# Recognition of a RelE/ParE family toxin by a nanobody

The target was a bacterial RelE/ParE family toxin from a type II toxin-antitoxin system.

Target sequence: MQNVVFYKTPEGKSEIIEFLDDLQGRVETDKNARILREKMISYMKALACYGTRIGRPRVKHLEGDLWELRVLRYRVLFFCRKNGEIVLLHCFLKKSQKTPRRELAKAKRNRNDYIERFGS

Starting nanobody, numbered sequentially along its chain: QVQLQESGGGLVQAGGSLRLSCTTSGFTERLYTVSWFRQAPGEEREFVGRIYLYDGTTRYADSVKGRFTISRDNAKNTFYLQMNSLKTEDTAVYYCAAFDFVTLGSYWGQGTQVTVSS

Predicted complex (target, then binder):
Amino acid sequence: MQNVVFYKTPEGKSEIIEFLDDLQGRVETDKNARILREKMISYMKALACYGTRIGRPRVKHLEGDLWELRVLRYRVLFFCRKNGEIVLLHCFLKKSQKTPRRELAKAKRNRNDYIERFGS
Amino acid sequence: QVQLQESGGGLVQAGGSLRLSCTTSGFTERLYTVSWFRQAPGEEREFVGRIYLYDGTTRYADSVKGRFTISRDNAKNTFYLQMNSLKTEDTAVYYCAAFDFVTLGSYWGQGTQVTVSS
Repeated sequence: MQNVVFYKTPEGKSEIIEFLDDLQGRVETDKNARILREKMISYMKALACYGTRIGRPRVKHLEGDLWELRVLRYRVLFFCRKNGEIVLLHCFLKKSQKTPRRELAKAKRNRNDYIERFGS
Repeated sequence: QVQLQESGGGLVQAGGSLRLSCTTSGFTERLYTVSWFRQAPGEEREFVGRIYLYDGTTRYADSVKGRFTISRDNAKNTFYLQMNSLKTEDTAVYYCAAFDFVTLGSYWGQGTQVTVSS
């Protein structure tokens, strides 16, 4: 069992937690929000159990220590710390064949901030 | 386990004011937001407003902006919804909900009735 945590800015803000909370507010009236939220939580729990051994197609290696969790049309970028902890960094809606460079850059900025404050 | 209890509902005349309370208990340090929702008979539940616990910022539905204010009493783990300039359209059961960032789930109160008479 691996520890899965959400990246939070120094102020305590988490993009991914806010995204999940916004989905929860819509589950009674939006079937797609309900399904997406259920699958994201299920896949994050699987990540806690198996790490990157979940394997393709749900988990894909990007570069170095960066990975991608694939949930329907959404992608959750994460990195693995040396101690085995998994840090969820950034979530976005995939609209193209490739992960846009701006989304990867955002995940890298969040990873660098996390490492600066808590170590690699 | 987080428990929520709303109170403060009642009958009020249009143009009047009412303050609702949401008292939280349990493992409240794990909460990310507290939100207010409302539901009128025969209608879908509607978002009213939210407070983010990490910095105290608030967000409101357009239908209540400028009339409703959310605040927090840290000493009692109580959240307030101050409702001013009430309209008959505000008549509903009001619910508070809290989002737990550890379980990724929400906890809901049982609701409190607000009735605005003309």

Nothing here was measured; all structures and outcomes are computed predictions.

## CDR1 and CDR3 against the target's helices

After the replacement Y32E in CDR1, the nanobody was predicted to bind more loosely than the starting design. The tyrosine had rested against target I17 and E18, with hydrogen bonds to E18 and the backbone of S14. The mutant could not be placed reliably on the target. Glutamate plausibly fell short because it lacked the ring and brought a negative charge toward E18. Y32 was retained.

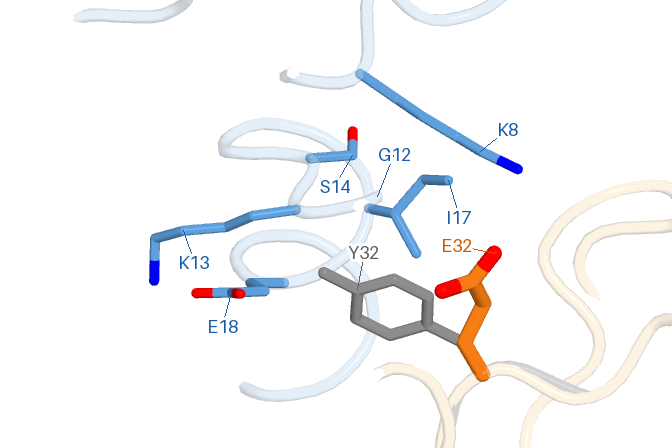
Y32E overlaid on the earlier design's pose near target S14, I17 and E18, with the old side chain gray, the new one orange and target residues blue. Each close-up shows one of several predicted models, with close polar atoms joined by dashes; the description keeps to bonds found in a majority of the models.

The next mutant, S106A in CDR3, hurt predicted binding, and the starting design remained the best so far. The serine had leaned on target Q24, whereas the alanine mutant had no dependable binding geometry. The replacement removed only a hydroxyl, which suggested that a polar group was useful here, although the serine's contacts did not establish why.

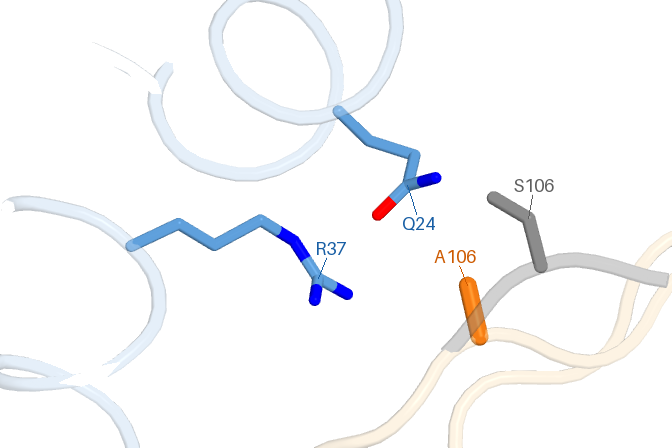
S106A beside target Q24 and R37.

The CDR3 mutant F101L, also built from the starting design, was modelled as the weaker binder and set aside. F101 had lain against the helical target residue I17, and the leucine's contacts remained uncertain. Since both side chains are hydrophobic, the size or flat face of the ring may have mattered.

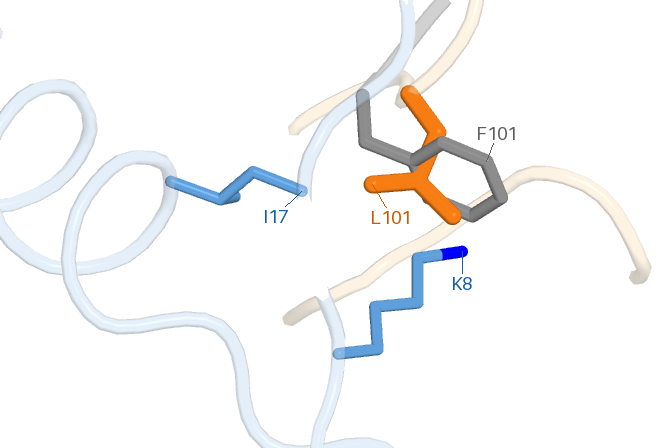
F101L with target K8 and I17.

L104N in CDR3 probably impaired binding, according to the computation, and was dropped. The leucine had nestled among target F6, L20 and I41 while its backbone formed a hydrogen bond to target R37. No convincing arrangement emerged for the mutant. An asparagine amide is costly to remove from water, and these nonpolar side chains would presumably have offered little in return.

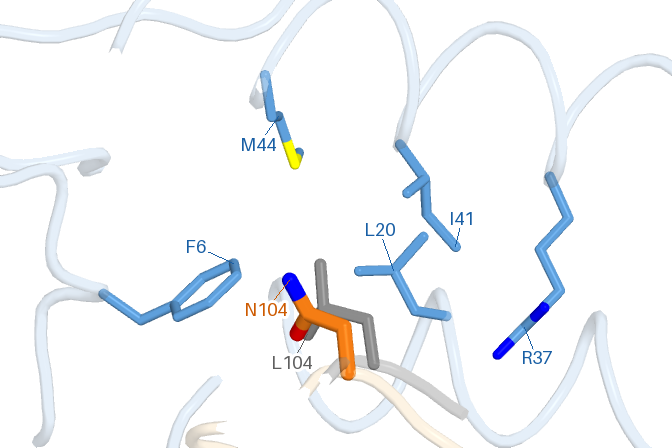
L104N superimposed on the earlier pose, among target F6, L20, R37 and I41.

In the computational screen, S106Y was predicted to strengthen binding greatly, and this mutant became the best design so far. Where serine had only rested on target Q24, tyrosine extended across Q24 and G25 and made hydrogen bonds to the side chain and backbone of target D21. The gain likely came from a ring that covered more of the helix while carrying a hydroxyl within reach of the aspartate.

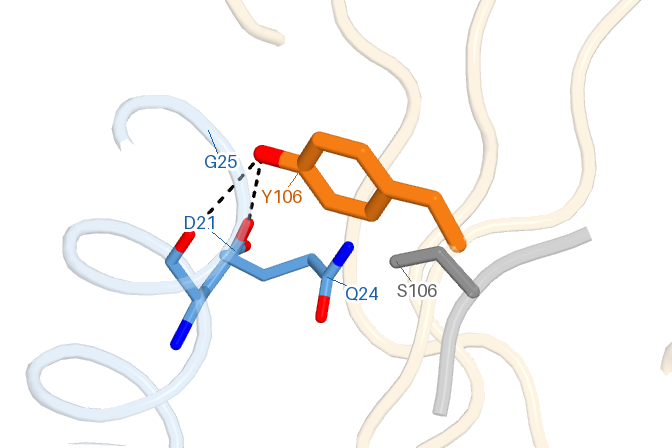
S106Y alongside target D21, Q24 and G25.

## CDR1 and CDR2 at the target's acidic residues

After R59H in CDR2, the binder was expected to hold the target far more loosely than the S106Y design did. In that design, R59 formed a salt bridge with target D22. Histidine is shorter and mostly uncharged at neutral pH, so it probably could not sustain this pairing, though the mutant's placement was too uncertain to show it. The arginine stayed.

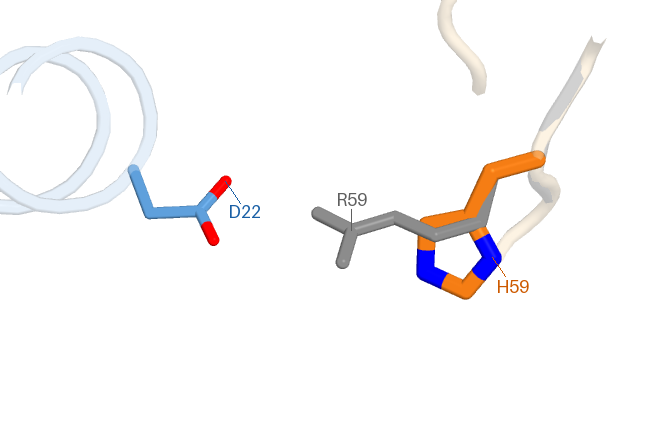
R59H laid onto the earlier pose, opposite target D22.

Turning to CDR1, T33S helped predicted binding and joined S106Y in the best design so far. Threonine had both pressed against target D21 and formed a hydrogen bond with it. Serine kept only the hydrogen bond, and binder R50 now settled against D21. Removing the threonine's methyl group may have let the neighboring side chains fit more closely around the aspartate.

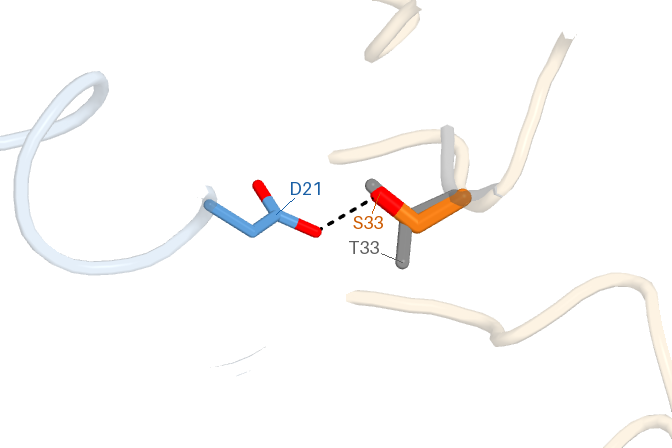
T33S next to target D21.

The Y32M mutant was built from this design, proved a far weaker binder in the prediction, and was discarded. Methionine preserved the contact with target I17 but gave up the tyrosine's packing against E18 and its hydrogen bonds to E18 and the S14 backbone. Elsewhere, the salt bridge between binder R45 and target E28 disappeared. Hydrophobic contact alone seemed insufficient at position 32.

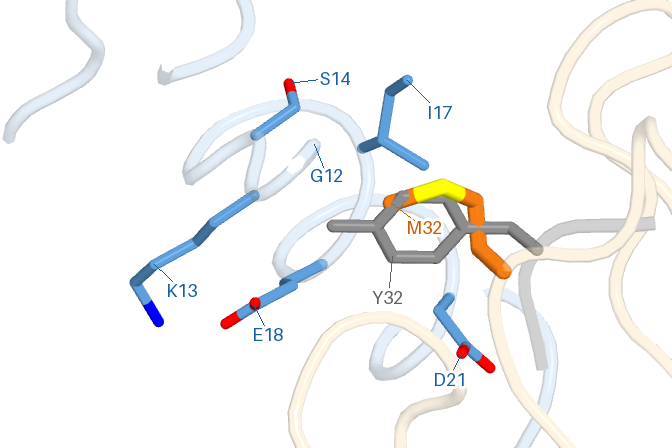
Y32M with target residues including S14, I17 and E18.

Y52K in CDR2 probably made little difference to modelled binding, so the best design so far kept its tyrosine. Like tyrosine, lysine lay against target E18, and it added a salt bridge to that residue. It also brought its positive charge close to target K13, and the attraction and repulsion may have roughly cancelled.

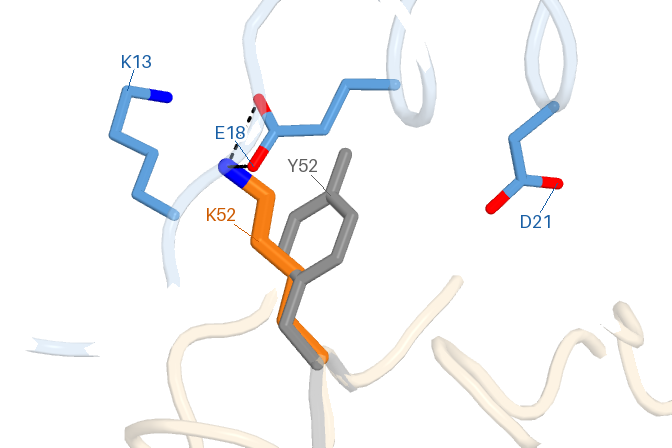
Y52K near target K13, E18 and D21.

## The surroundings of target D21

The screen predicted that F99Y in CDR3 would weaken binding severely, and it was not carried forward. In the best design so far, F99 spread over target I17, L20, D21 and Q24, along one face of a helix. The mutant yielded no trustworthy complex. One possible reason was that this closely fitted site had neither room nor a suitable partner for an added hydroxyl.

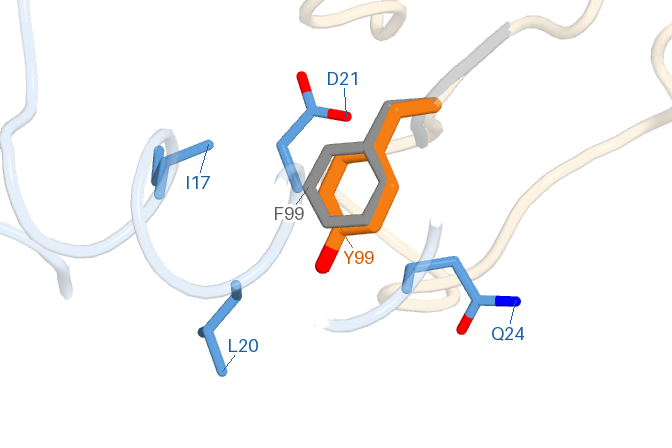
F99Y overlaid on the earlier pose, facing target I17, L20, D21 and Q24.

After Y106L in CDR3, the nanobody was predicted to bind less tightly, and Y106 was kept. Leucine still touched target Q24 but lost the contact with G25 and the hydrogen bonds to D21. Together with the serine and alanine results, this suggested that the position rewarded reach combined with a hydrogen-bonding tip, which nonpolar bulk could not replace.

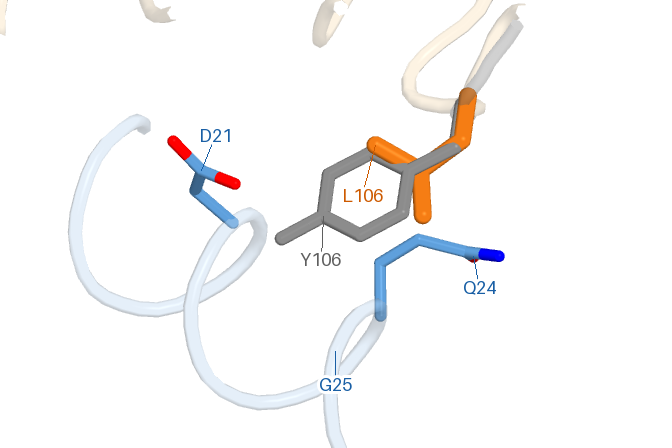
Y106L beside target D21, Q24 and G25.

Next came S33R in CDR1, which hurt computed binding badly and was rejected. Serine had made a hydrogen bond to target D21, and the mutant's contacts could not be assigned with confidence. Although arginine can pair with aspartate, it may have been too large here and too close to the positive charge of binder R50. A shortage of space would also fit the advantage of serine over threonine.

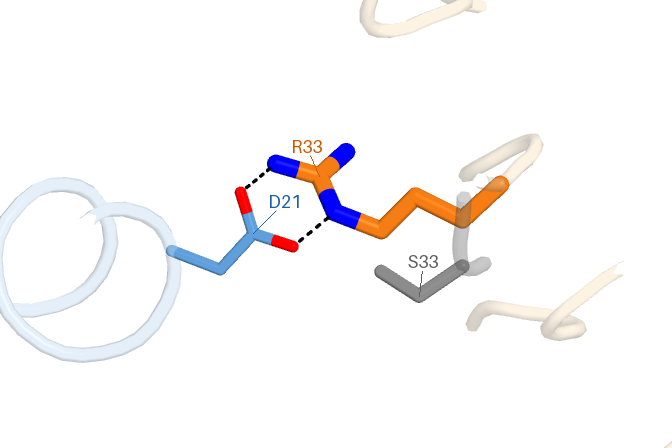
S33R with target D21.

## CDR3 near target F6, L20 and R37

The L104E mutant, made from the best design so far, was predicted to be a much weaker binder and was abandoned. Leucine had engaged target F6, L20 and I41, with a backbone hydrogen bond to R37, whereas the glutamate mutant had no well-defined placement. Burying a carboxylate there would presumably have been costly. As with asparagine, the result pointed to a need for a nonpolar side chain.

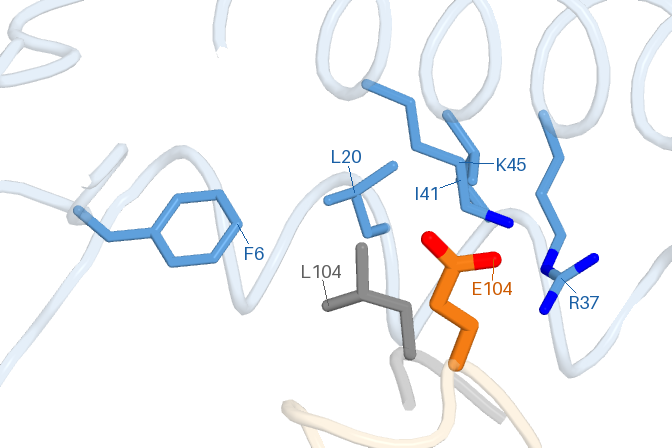
L104E superimposed on the earlier pose, with target F6, L20, R37, I41 and K45.

In the screen, the neighboring replacement G105A was predicted to leave binding essentially unchanged, and glycine remained. Both glycine and alanine only grazed target Q24 and R37. The added methyl group apparently found nothing to grip and disturbed little.

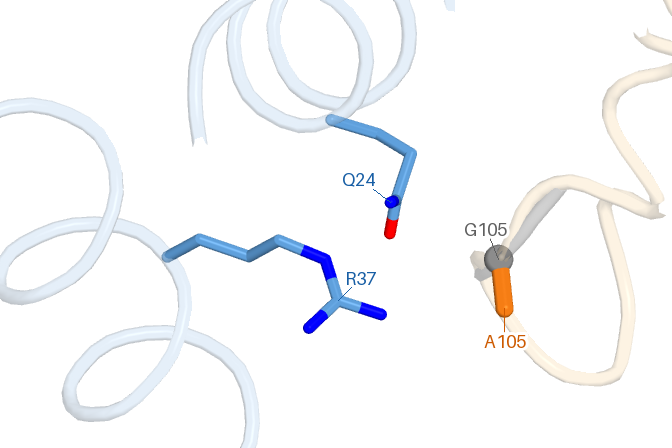
G105A near target Q24 and R37.

## The binder's tyrosines beside target E18

After Y32R in CDR1, predicted binding was far looser than that of the best design so far, which was kept. Arginine still met target I17, but it lost the tyrosine's interactions with S14 and E18 and placed a positive charge near target K8. Binder R59 also lost its salt bridge to target D22. Glutamate, methionine and arginine all appeared unable to reproduce the tyrosine's combination of packing and directed hydrogen bonding.

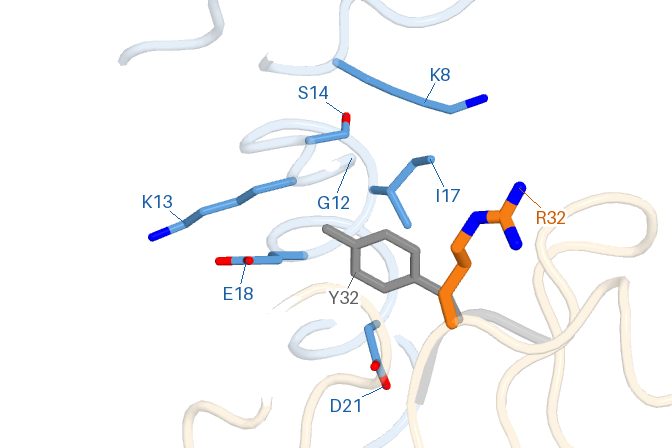
Y32R among target residues including K8, S14, I17 and E18.

As for Y52E in CDR2, it hurt modelled binding greatly and was not adopted. The tyrosine had rested against target E18, and no reliable complex was obtained with glutamate. Because lysine had been tolerated here, loss of the ring was an unlikely sole cause. Repulsion between the new carboxylate and the acidic surface around E18 fitted the results better.

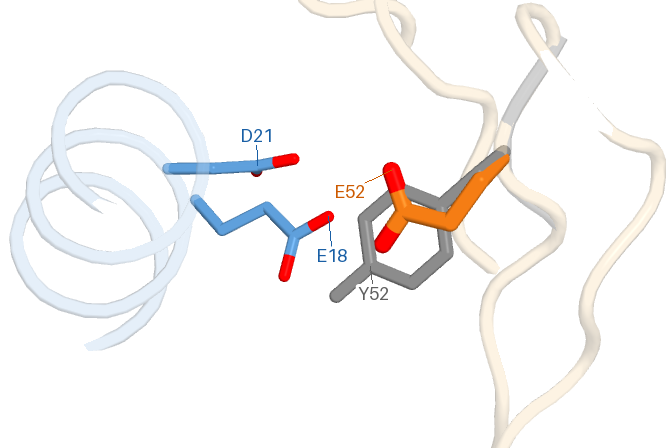
Y52E laid onto the earlier pose, near target E18 and D21.

## CDR3 around target Q24

The F99Q mutant was derived from the best design so far and was computed to be much the weaker binder, so F99 stayed. The ring had covered target I17, L20, D21 and Q24, but where glutamine would sit remained unclear. Since tyrosine had also fared poorly, the site seemed to disfavor added polarity, whether or not a ring was present.

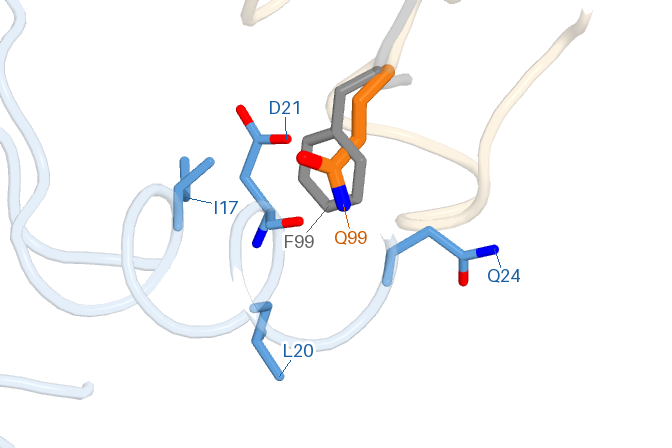
F99Q overlaid on the earlier pose, beside target I17, L20, D21 and Q24.

G105T probably had no appreciable effect on predicted binding and was not taken forward. Threonine, like the glycine it replaced, made only glancing contact with target Q24 and R37. Together with the alanine result, this suggested a peripheral position that accepted small side chains without benefiting from them.

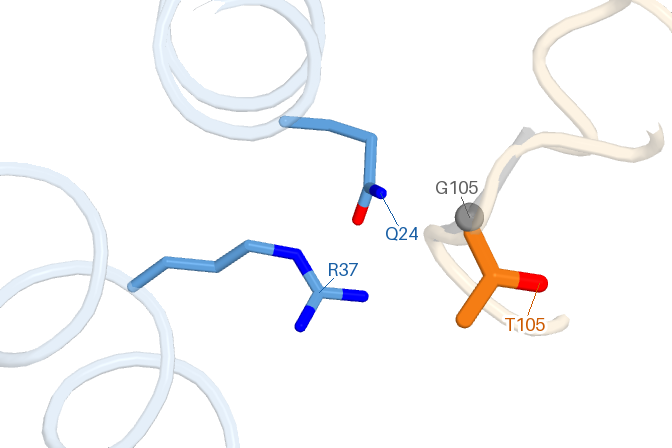
G105T alongside target Q24 and R37.

## The interface as a whole

The best design overall carried T33S and S106Y. It was predicted to bind far better than the starting nanobody, and its interface was modelled with confidence.

Final sequence: QVQLQESGGGLVQAGGSLRLSCTTSGFTERLYSVSWFRQAPGEEREFVGRIYLYDGTTRYADSVKGRFTISRDNAKNTFYLQMNSLKTEDTAVYYCAAFDFVTLGYYWGQGTQVTVSS

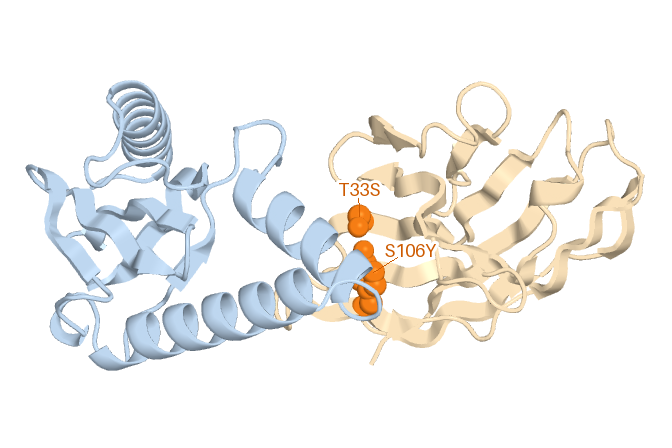
The whole final complex, with the target pale blue, the binder pale orange and the side chains that differ from the start, S33 and Y106, as orange spheres.

The predictions favored a binder that covered the target's helical surface from I17 to G25 and matched both its nonpolar and its acidic parts. Nonpolar contact came from binder F99 along the helix, F101 against target I17, and L104 against target F6, L20 and I41. Phenylalanine was preferred at the first two positions and leucine at the third, although few alternatives were tried.

The acidic residues called for well-placed hydrogen bond donors and positive charges. The favored binder residues were tyrosine at 32 for target E18 and the S14 backbone, a small serine at 33 and a long-reaching tyrosine at 106 for target D21, and arginine at 59 for target D22. Binder R50 also paired with target D21 and D22, and binder Y54 and the framework residues F37, E44 and R45 extended the interface, but none of these was varied.

Binder position 52 accepted tyrosine or lysine, and position 105 accepted glycine, alanine or threonine. The predictions argued against polar replacements at 99 and 104, acidic ones at 32 and 52, a bulky residue at 33, histidine at 59, and loss of the aromatic side chains at 32, 101 and 106.